Side-chain edits to a minibinder against a Bdellovibrio CoA-binding protein

The target is a CoA-binding protein from Bdellovibrio bacteriovorus. The site is formed largely by loops and helices, and mixes nonpolar surface with charged side chains. Every structure and effect on binding described here is predicted by computation, not measured.

Target sequence: MKEKVAILGASKNPERYSYLALKMLQEYGHTVFPVNPGLNEIEGVPVTASLSDLQGIDTVTLYMNPKNLEPHVDKIIKLKPRRVIFNPGTESREIETALQNAGIETLEACTLVMLRTNQFEK

Starting binder, 74 residues: DDKQMKRLFKQLKKEFKNYMGKVISNDELAKIIKKLLKKGVKKYDEDDFEYPMKVYEYVSKKLIKLRKELLKKQ

Modelled complex:
């Protein structure tokens, strides 16, 4: 199933993994919603400032330092995605527990690897 | 810098030898890479939070390539 995917921590910088994730998710046919309060668009894709501006998201994939995740937790819970992916280096046990208690599936996985191995759509 | 990447790849390459003569599915490849997550990427600069992603990307690309090479030798 093709998904609606929000990228928290999106970037215009082609050397960042969030940029690569945007490109690869689109390549695999997913609809991507980059989130970054400091950007208006990335490669022609509109960027929203906050998760609060979105609805109907299947997956939130995290690309930010876990030290900066706390302000977004309530917004993720209100968004009610099917799942949240903690890419390697973005893990937070406390935040994962909070999301799980709200009924949201959490995965510690690399989005790019999931795509390359056909594990993303499972 | 890349010493950790090479060490982790050598460990995972040894696991591929356990599958000698077998086709390695995407599901099994994903399980092998996930073992890397459980063993953890060791010491890195916390400000470079993307370093673990770099390790996983490196290892996964190498394992996918190795799988293709093993299939060609059948």
């Amino acid at each position: 199933m093709k998904e609606k995917v929000a990228i928290l921590g999106a970037s215009k910088n082609p050397e960042r993994y969030s940029y690569l994730a945007l490109k690869m998710l689109q390549e695999y046919g997913h609809t991507v919603f980059p989130v970054n309060p400091g950007l208006n668009e990335i490669e022609g894709v509109p960027v929203t400032a906050s998760l609060s501006d979105l609805q109907g998201i299947d997956t939130v994939t995290l690309y930010m330092n876990p030290k900066n995740l706390e302000p977004h937790v309530d917004k993720i819970i209100k968004l009610k995605p099917r799942r949240v992916i903690f890419n390697p280096g973005t893990e937070s046990r406390e935040i994962e527990t909070a999301l799980q208690n709200a009924g949201i599936e959490t995965l510690e996985a690399c989005t790019l690897v999931m795509l390359r191995t056909n594990q993303f759509e499972k | 810098d890349d010493k950790q990447m090479k060490r982790l790849f050598k460990q995972l390459k040894k696991e591929f030898k356990n599958y000698m003569g077998k086709v390695i599915s995407n599901d099994e490849l994903a399980k092998i890479i996930k073992k890397l997550l459980k063993k953890g990427v060791k010491k890195y600069d916390e400000d470079d939070f993307e370093y673990p992603m770099k390790v996983y990307e490196y290892v996964s690309k190498k394992l996918i390539k190795l799988r293709k090479e093993l299939l060609k030798k059948q």

In the starting model, binder helix 3 lies across target Y17, P88, V113 and R116, with binder M53 set among target Y17, Y63, N87 and P88. The preceding binder loop reaches target R16 and Y63, while helix 2 meets target T117, Q119 and K122. Each mutant is made from and compared with the reference, meaning the best design so far, initially the starting binder.

The first mutant changes K to R at position 34, in helix 2, where the lysine has no stable contact with the target. Predicted affinity decreases sharply, and the edit is dropped. The model cannot place this mutant reliably, and the contacts do not explain why so conservative an edit costs so much.

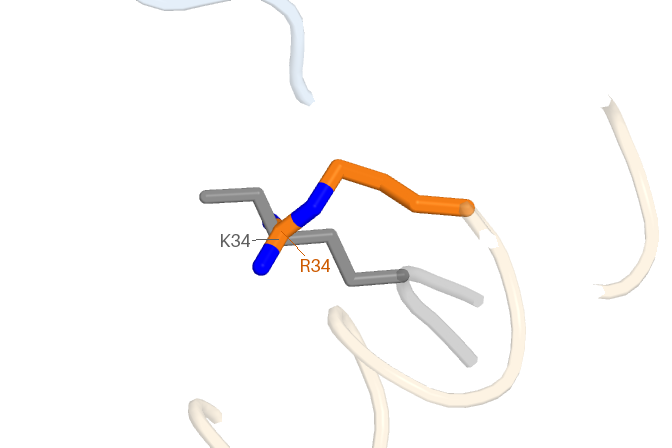
K to R at position 34, overlaid on the reference pose, with the old side chain gray and the new one orange; target residues, blue in other close-ups, are too distant to be drawn. Throughout, dashed lines are the polar contacts of just the one model drawn; the discussion ignores those that don't recur across predictions.

In helix 3, the edit E to W at position 57 replaces a glutamate that rests against target Y17 and L112 and forms a salt bridge with target R116. It is predicted to weaken binding and is not kept. The tryptophan touches the same residues plus target M24 and V113, while binder D27 loses its links to target Q119 and K122. The wider nonpolar contact probably fails to repay the lost charge pairing.

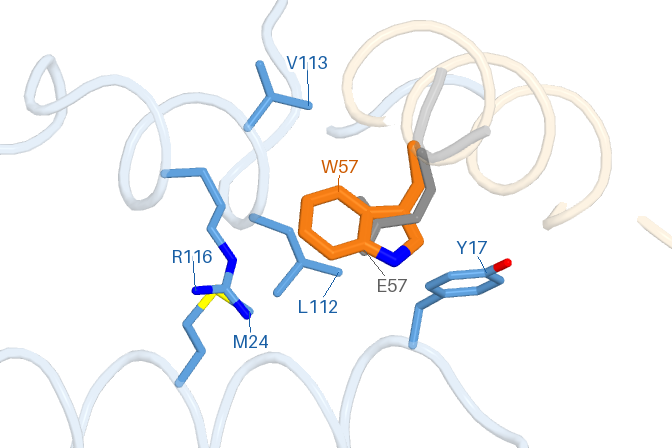
E to W at position 57, with target Y17, M24, L112, V113 and R116.

One mutant combines D to T at position 27, A to Q at position 30, P to F at position 52 and K to A at position 61. In the reference, D27 bonds to target Q119 and K122, A30 touches target Q119, P52 sits on target P88 and G89, and K61 lies against target R116. By the model, the combination is much less likely to bind, and it is discarded. No dependable pose emerges, and the loss cannot be assigned to any one edit.

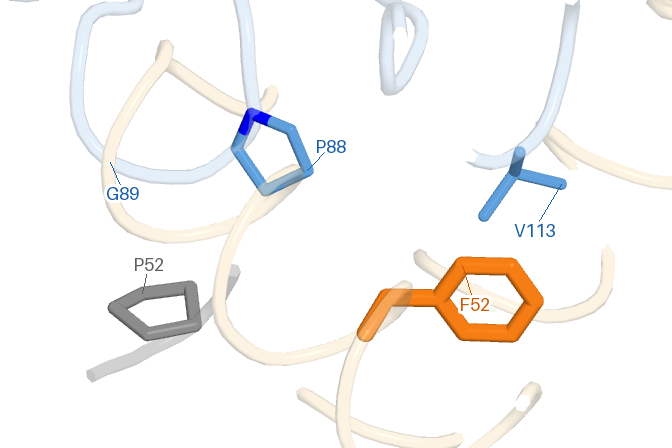
P to F at position 52, overlaid on the reference pose, with target P88, G89 and V113.

The edit K to V at position 54 alters a helix 3 lysine that leans on target Y17. The mutant is predicted to bind far more weakly, so the lysine stays. The new contacts are uncertain, but valine may be too short to reach the ring, and its branched side chain suits a helix poorly.

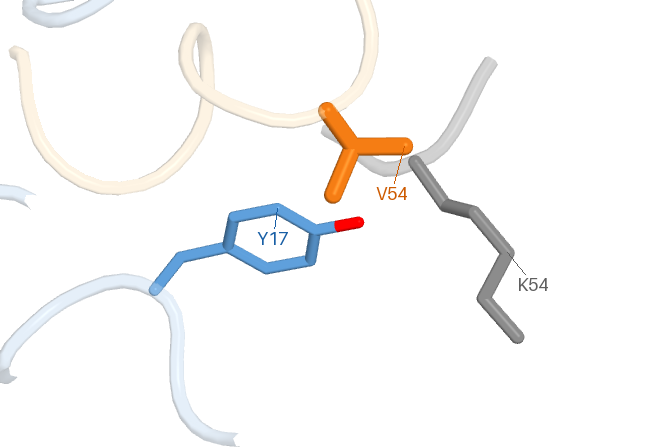
K to V at position 54, overlaid on the reference pose, with target Y17.

In helix 2, D to F at position 27 removes the aspartate that hydrogen-bonds to target Q119 and pairs with target K122. This is expected to reduce affinity greatly and is rejected. The model settles on no clear arrangement, plausibly because phenylalanine can supply neither polar interaction.

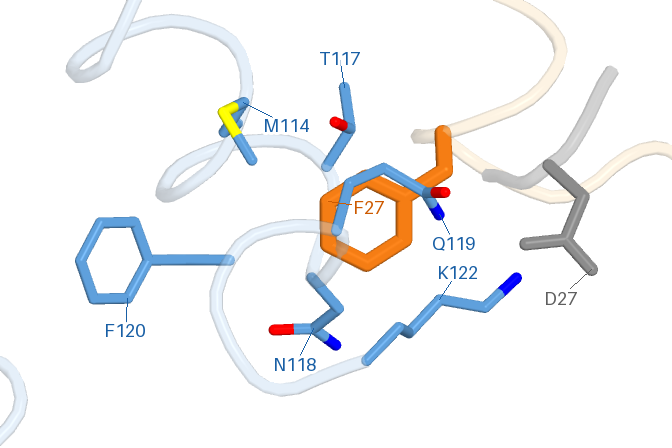
D to F at position 27, overlaid on the reference pose, with target residues including Q119, F120 and K122.

The same aspartate, partner of target Q119 and K122, is the subject of D to V at position 27. Predicted affinity decreases, and the reference stands. Valine only grazes target L107 and E108. Binder K34 gains a salt bridge to target E108, but binder A30, E57 and I64 lose contact with target Q119, Y17 and R116, respectively. This suggests that the aspartate helps hold the starting pose in register.

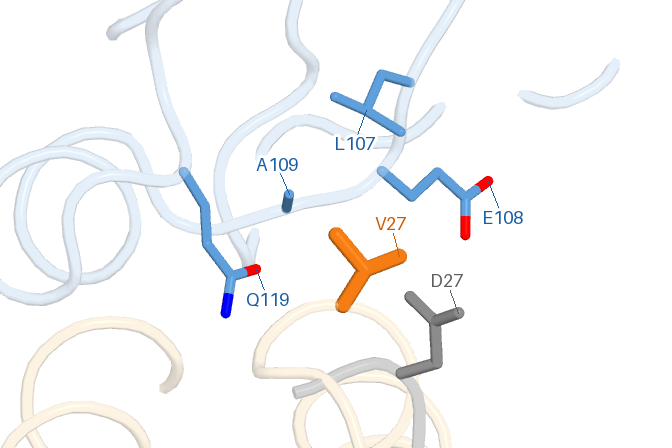
D to V at position 27, with the reference overlaid on the mutant pose beside target L107, E108, A109 and Q119.

In the loop before helix 3, F to D at position 49 replaces a ring that nestles against target Y63, M64, N65 and T90. Binding is predicted to weaken greatly, and the mutant is set aside. It has no trustworthy pose. A small charged side chain probably cannot stand in for the aromatic packing that this arrangement uses.

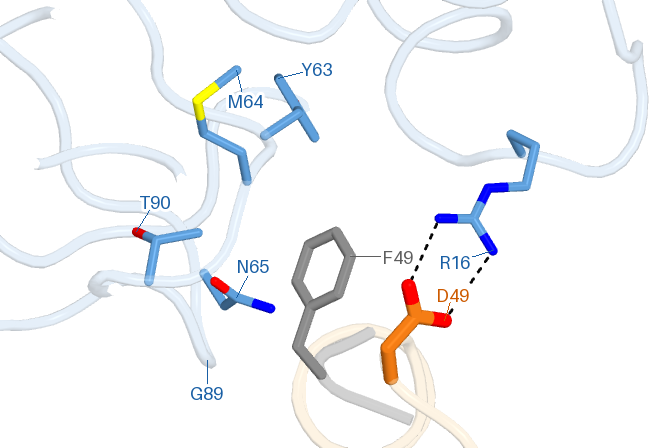
F to D at position 49, with target R16, Y63, M64, N65, G89 and T90.

The edit K to L at position 61 removes a positive charge from helix 3, where the lysine touches the likewise positive target R116. The mutant is far less likely to bind, by the model, and is not retained. Its placement is unresolved. Removing the apparent repulsion is evidently not enough, and leucine may be a poor neighbor for the charged end of arginine.

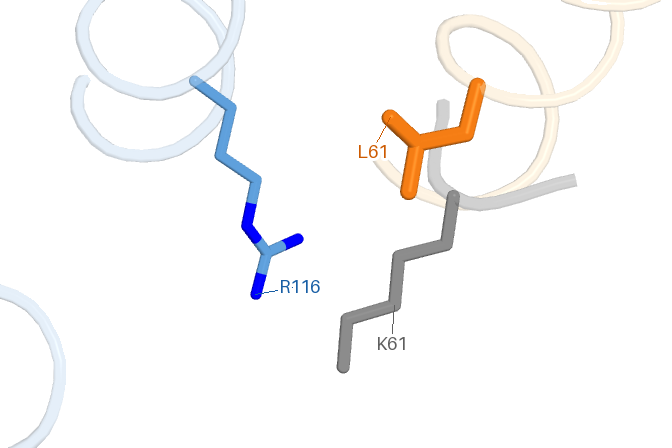
K to L at position 61, with target R116.

With D to S at position 27, a small hydroxyl side chain replaces the carboxylate that engages target Q119 and K122. Predicted affinity falls steeply, so the aspartate remains. No reliable contacts can be read from the model. Aromatic, aliphatic and neutral polar replacements all fare worse, which points to a need for the negative charge in this pose.

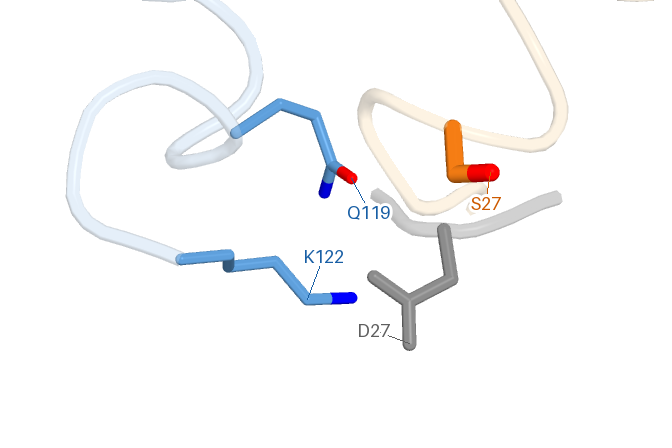
D to S at position 27, overlaid on the reference pose, with target Q119 and K122.

The loop edit E to L at position 50 changes a glutamate that lies along target R16 and Y17, forming a salt bridge with the former and a hydrogen bond with the backbone of the latter. Much weaker binding is predicted, and the edit is dropped. The model finds no convincing pose, probably because leucine offers bulk without either polar link.

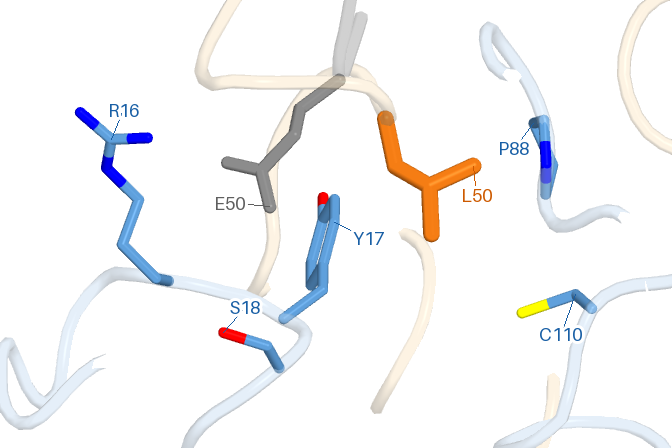
E to L at position 50, with target R16, Y17, S18, P88 and C110.

Another mutant carries L to Q at position 29, L to D at position 37, E to K at position 57 and K to R at position 61. Binder L29 touches target T117, binder L37 has no lasting target contact, and binder E57 and K61 both meet target R116. The set is expected to reduce affinity severely and is discarded. Its pose is uncertain. Positive charges beside target R116 could repel it, and aspartate could destabilize helix 2, but the effects cannot be separated.

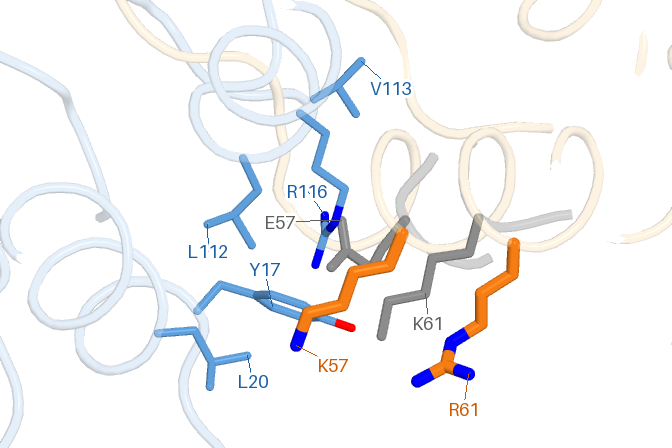
E to K at position 57 and K to R at position 61, overlaid on the reference pose, with target Y17, L20, L112, V113 and R116.

Near the start of helix 3, P to I at position 52 replaces the proline seated on target P88 and G89. The mutant is predicted to bind much more weakly, and proline is retained. The model gives no firm placement. The compact ring may both fit this target loop and help start the binder helix in a way isoleucine cannot.

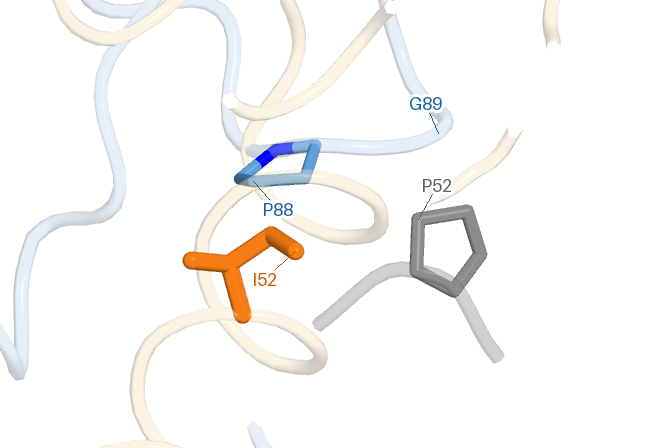
P to I at position 52, overlaid on the reference pose, with target P88 and G89.

In helix 2, N to E at position 26 changes an asparagine that rests on target T117. Predicted affinity increases, and this mutant becomes the reference. Glutamate keeps that contact and also touches and hydrogen-bonds to target N118, while the backbone of binder E46 gains a hydrogen bond to target N65. The longer reach of glutamate probably contributes to the gain.

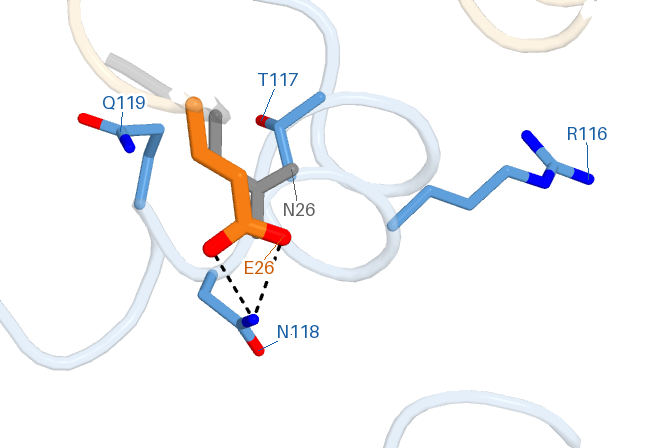
N to E at position 26, with target R116, T117, N118 and Q119.

On this background, K to E at position 61 reverses the positive charge that sits near target R116. The edit is predicted to strengthen binding greatly and is carried forward with E26. The glutamate itself makes no persistent target contact in this model, but the binder shifts. In helix 1, R7 now touches target E91 and Q11 hydrogen-bonds to target E91 and E108. In helix 2, E26 leaves target N118 and D27 loses its hydrogen bond to target Q119. Given the leucine result on the earlier background, a negative charge near target R116 may help more than mere removal of the positive one, perhaps by favoring the new pose.

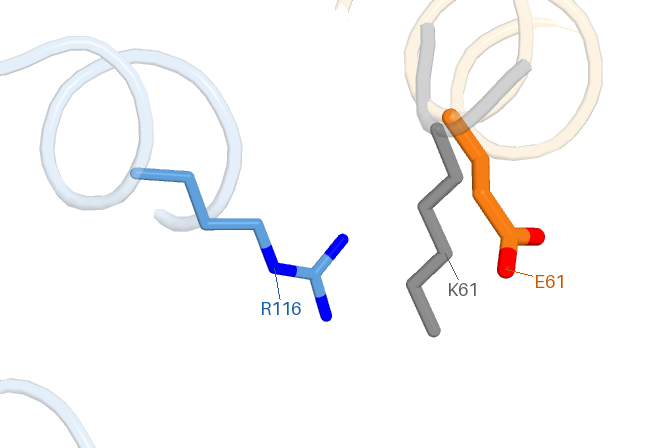
K to E at position 61, with target R116.

The next mutant joins K to R at position 14, E to Q at position 15, F to D at position 49 and Y to F at position 56. In the shifted reference, K14 has no stable target partner, and E15 touches target V113, hydrogen-bonds to the backbone of target M114 and uses its own backbone to bond to target Q119. Binder F49 now only brushes target R16, and binder Y56 covers target P88, C110 and V113. The mutant is predicted to bind more tightly, and all four edits enter the reference.

Binder R14 hydrogen-bonds to the backbone of target E108. Binder Q15 touches target A109 and V113, bonds to the backbone of target C110 and keeps the link to target Q119. Binder D49 forms a salt bridge with target R16, and F56 keeps the tyrosine's contacts. No single edit can be credited. Aspartate at position 49, so costly earlier, is probably acceptable here because the phenylalanine has already left its original seat.

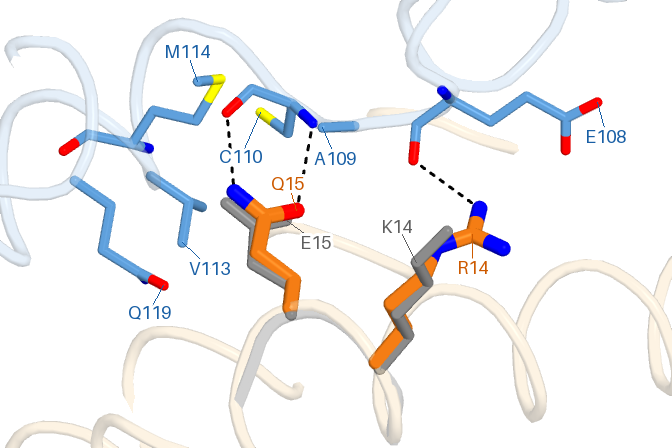
E to Q at position 15 and K to R at position 14, with target E108, A109, C110, V113, M114 and Q119.

A further mutant makes R to K at position 14, G to A at position 40, F to Y at position 56 and E to F at position 57. Binder R14 bonds to the backbone of target E108, and G40 has no consistent target contact. Binder F56 covers target P88, C110 and V113, while E57 touches target Y17 and L112 and pairs with target R116. Predicted affinity decreases sharply, and the reference is unchanged.

Neither K14 nor A40 holds a target contact, Y56 keeps the same neighbors, and F57 touches target Y17 and L112 without the salt bridge. The binder moves, losing the contacts of R7 and Q11 with target E91 and E108 and regaining the starting contacts of D27 and A30. As with tryptophan at position 57, loss of the pairing with target R116 is a plausible cause, though this mutant does not isolate it.

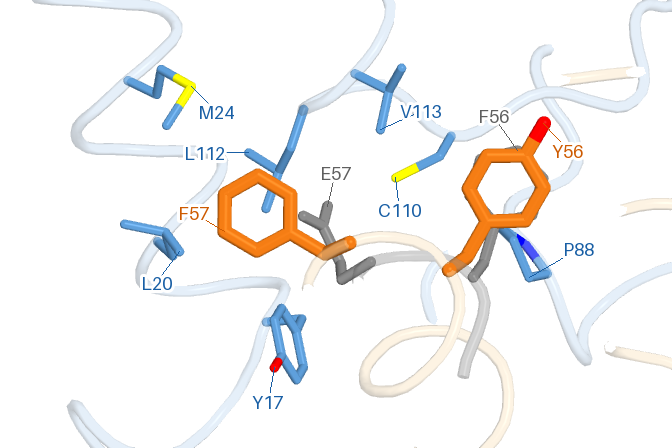
E to F at position 57 and F to Y at position 56, with target residues including Y17, P88, C110, L112 and V113.

Toward the end of helix 3, L to K at position 70 replaces a leucine with no sustained target contact. Predicted affinity is essentially unchanged, and the edit is not adopted. Lysine does not engage the target either, which likely explains the indifference.

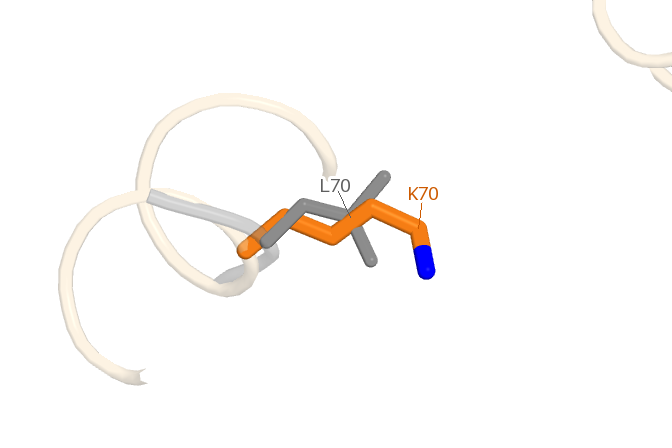
L to K at position 70, with no target residue near enough to be drawn.

The best design overall differs from the start by R14, Q15, E26, D49, F56 and E61. It is predicted to bind far more tightly than the starting binder, and its interface is modelled with confidence. In this complex, binder E61 does form a salt bridge with target R116.

Final binder: DDKQMKRLFKQLKRQFKNYMGKVISEDELAKIIKKLLKKGVKKYDEDDDEYPMKVFEYVSEKLIKLRKELLKKQ

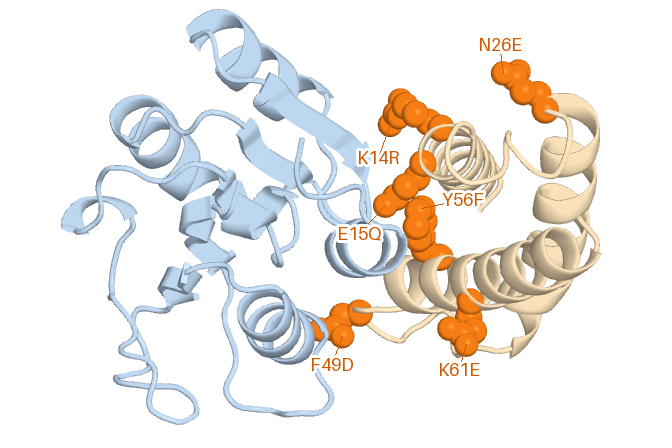
The final complex, with the target pale blue, the binder pale orange and side chains that differ from the start as orange spheres.

The predictions favor a nonpolar center on helix 3, bordered by acidic side chains. Binder P52, M53 and an aromatic ring at position 56 cover the surface around target P88, while binder K54 lies on target Y17. Binder F16 and S60 meet target V113, and binder Y19 and I64 meet target T117, although these positions, like M53, are untested. Carboxylates at binder positions 49 and 50 pair with target R16, and those at 57 and 61 pair with target R116. On helix 1, the long polar side chains of R7, Q11, R14 and Q15 engage target E91 and the stretch from E108 to C110.

The predictions disfavor nonpolar replacements for binder E50 or E57, a positive charge or leucine at position 61, isoleucine at position 52 and valine at position 54. Other preferences appear to depend on the pose. Binder D27 and F49 resist replacement in the starting arrangement, yet their original contacts are absent from the final one, so an edit is best judged in the pose the binder currently adopts.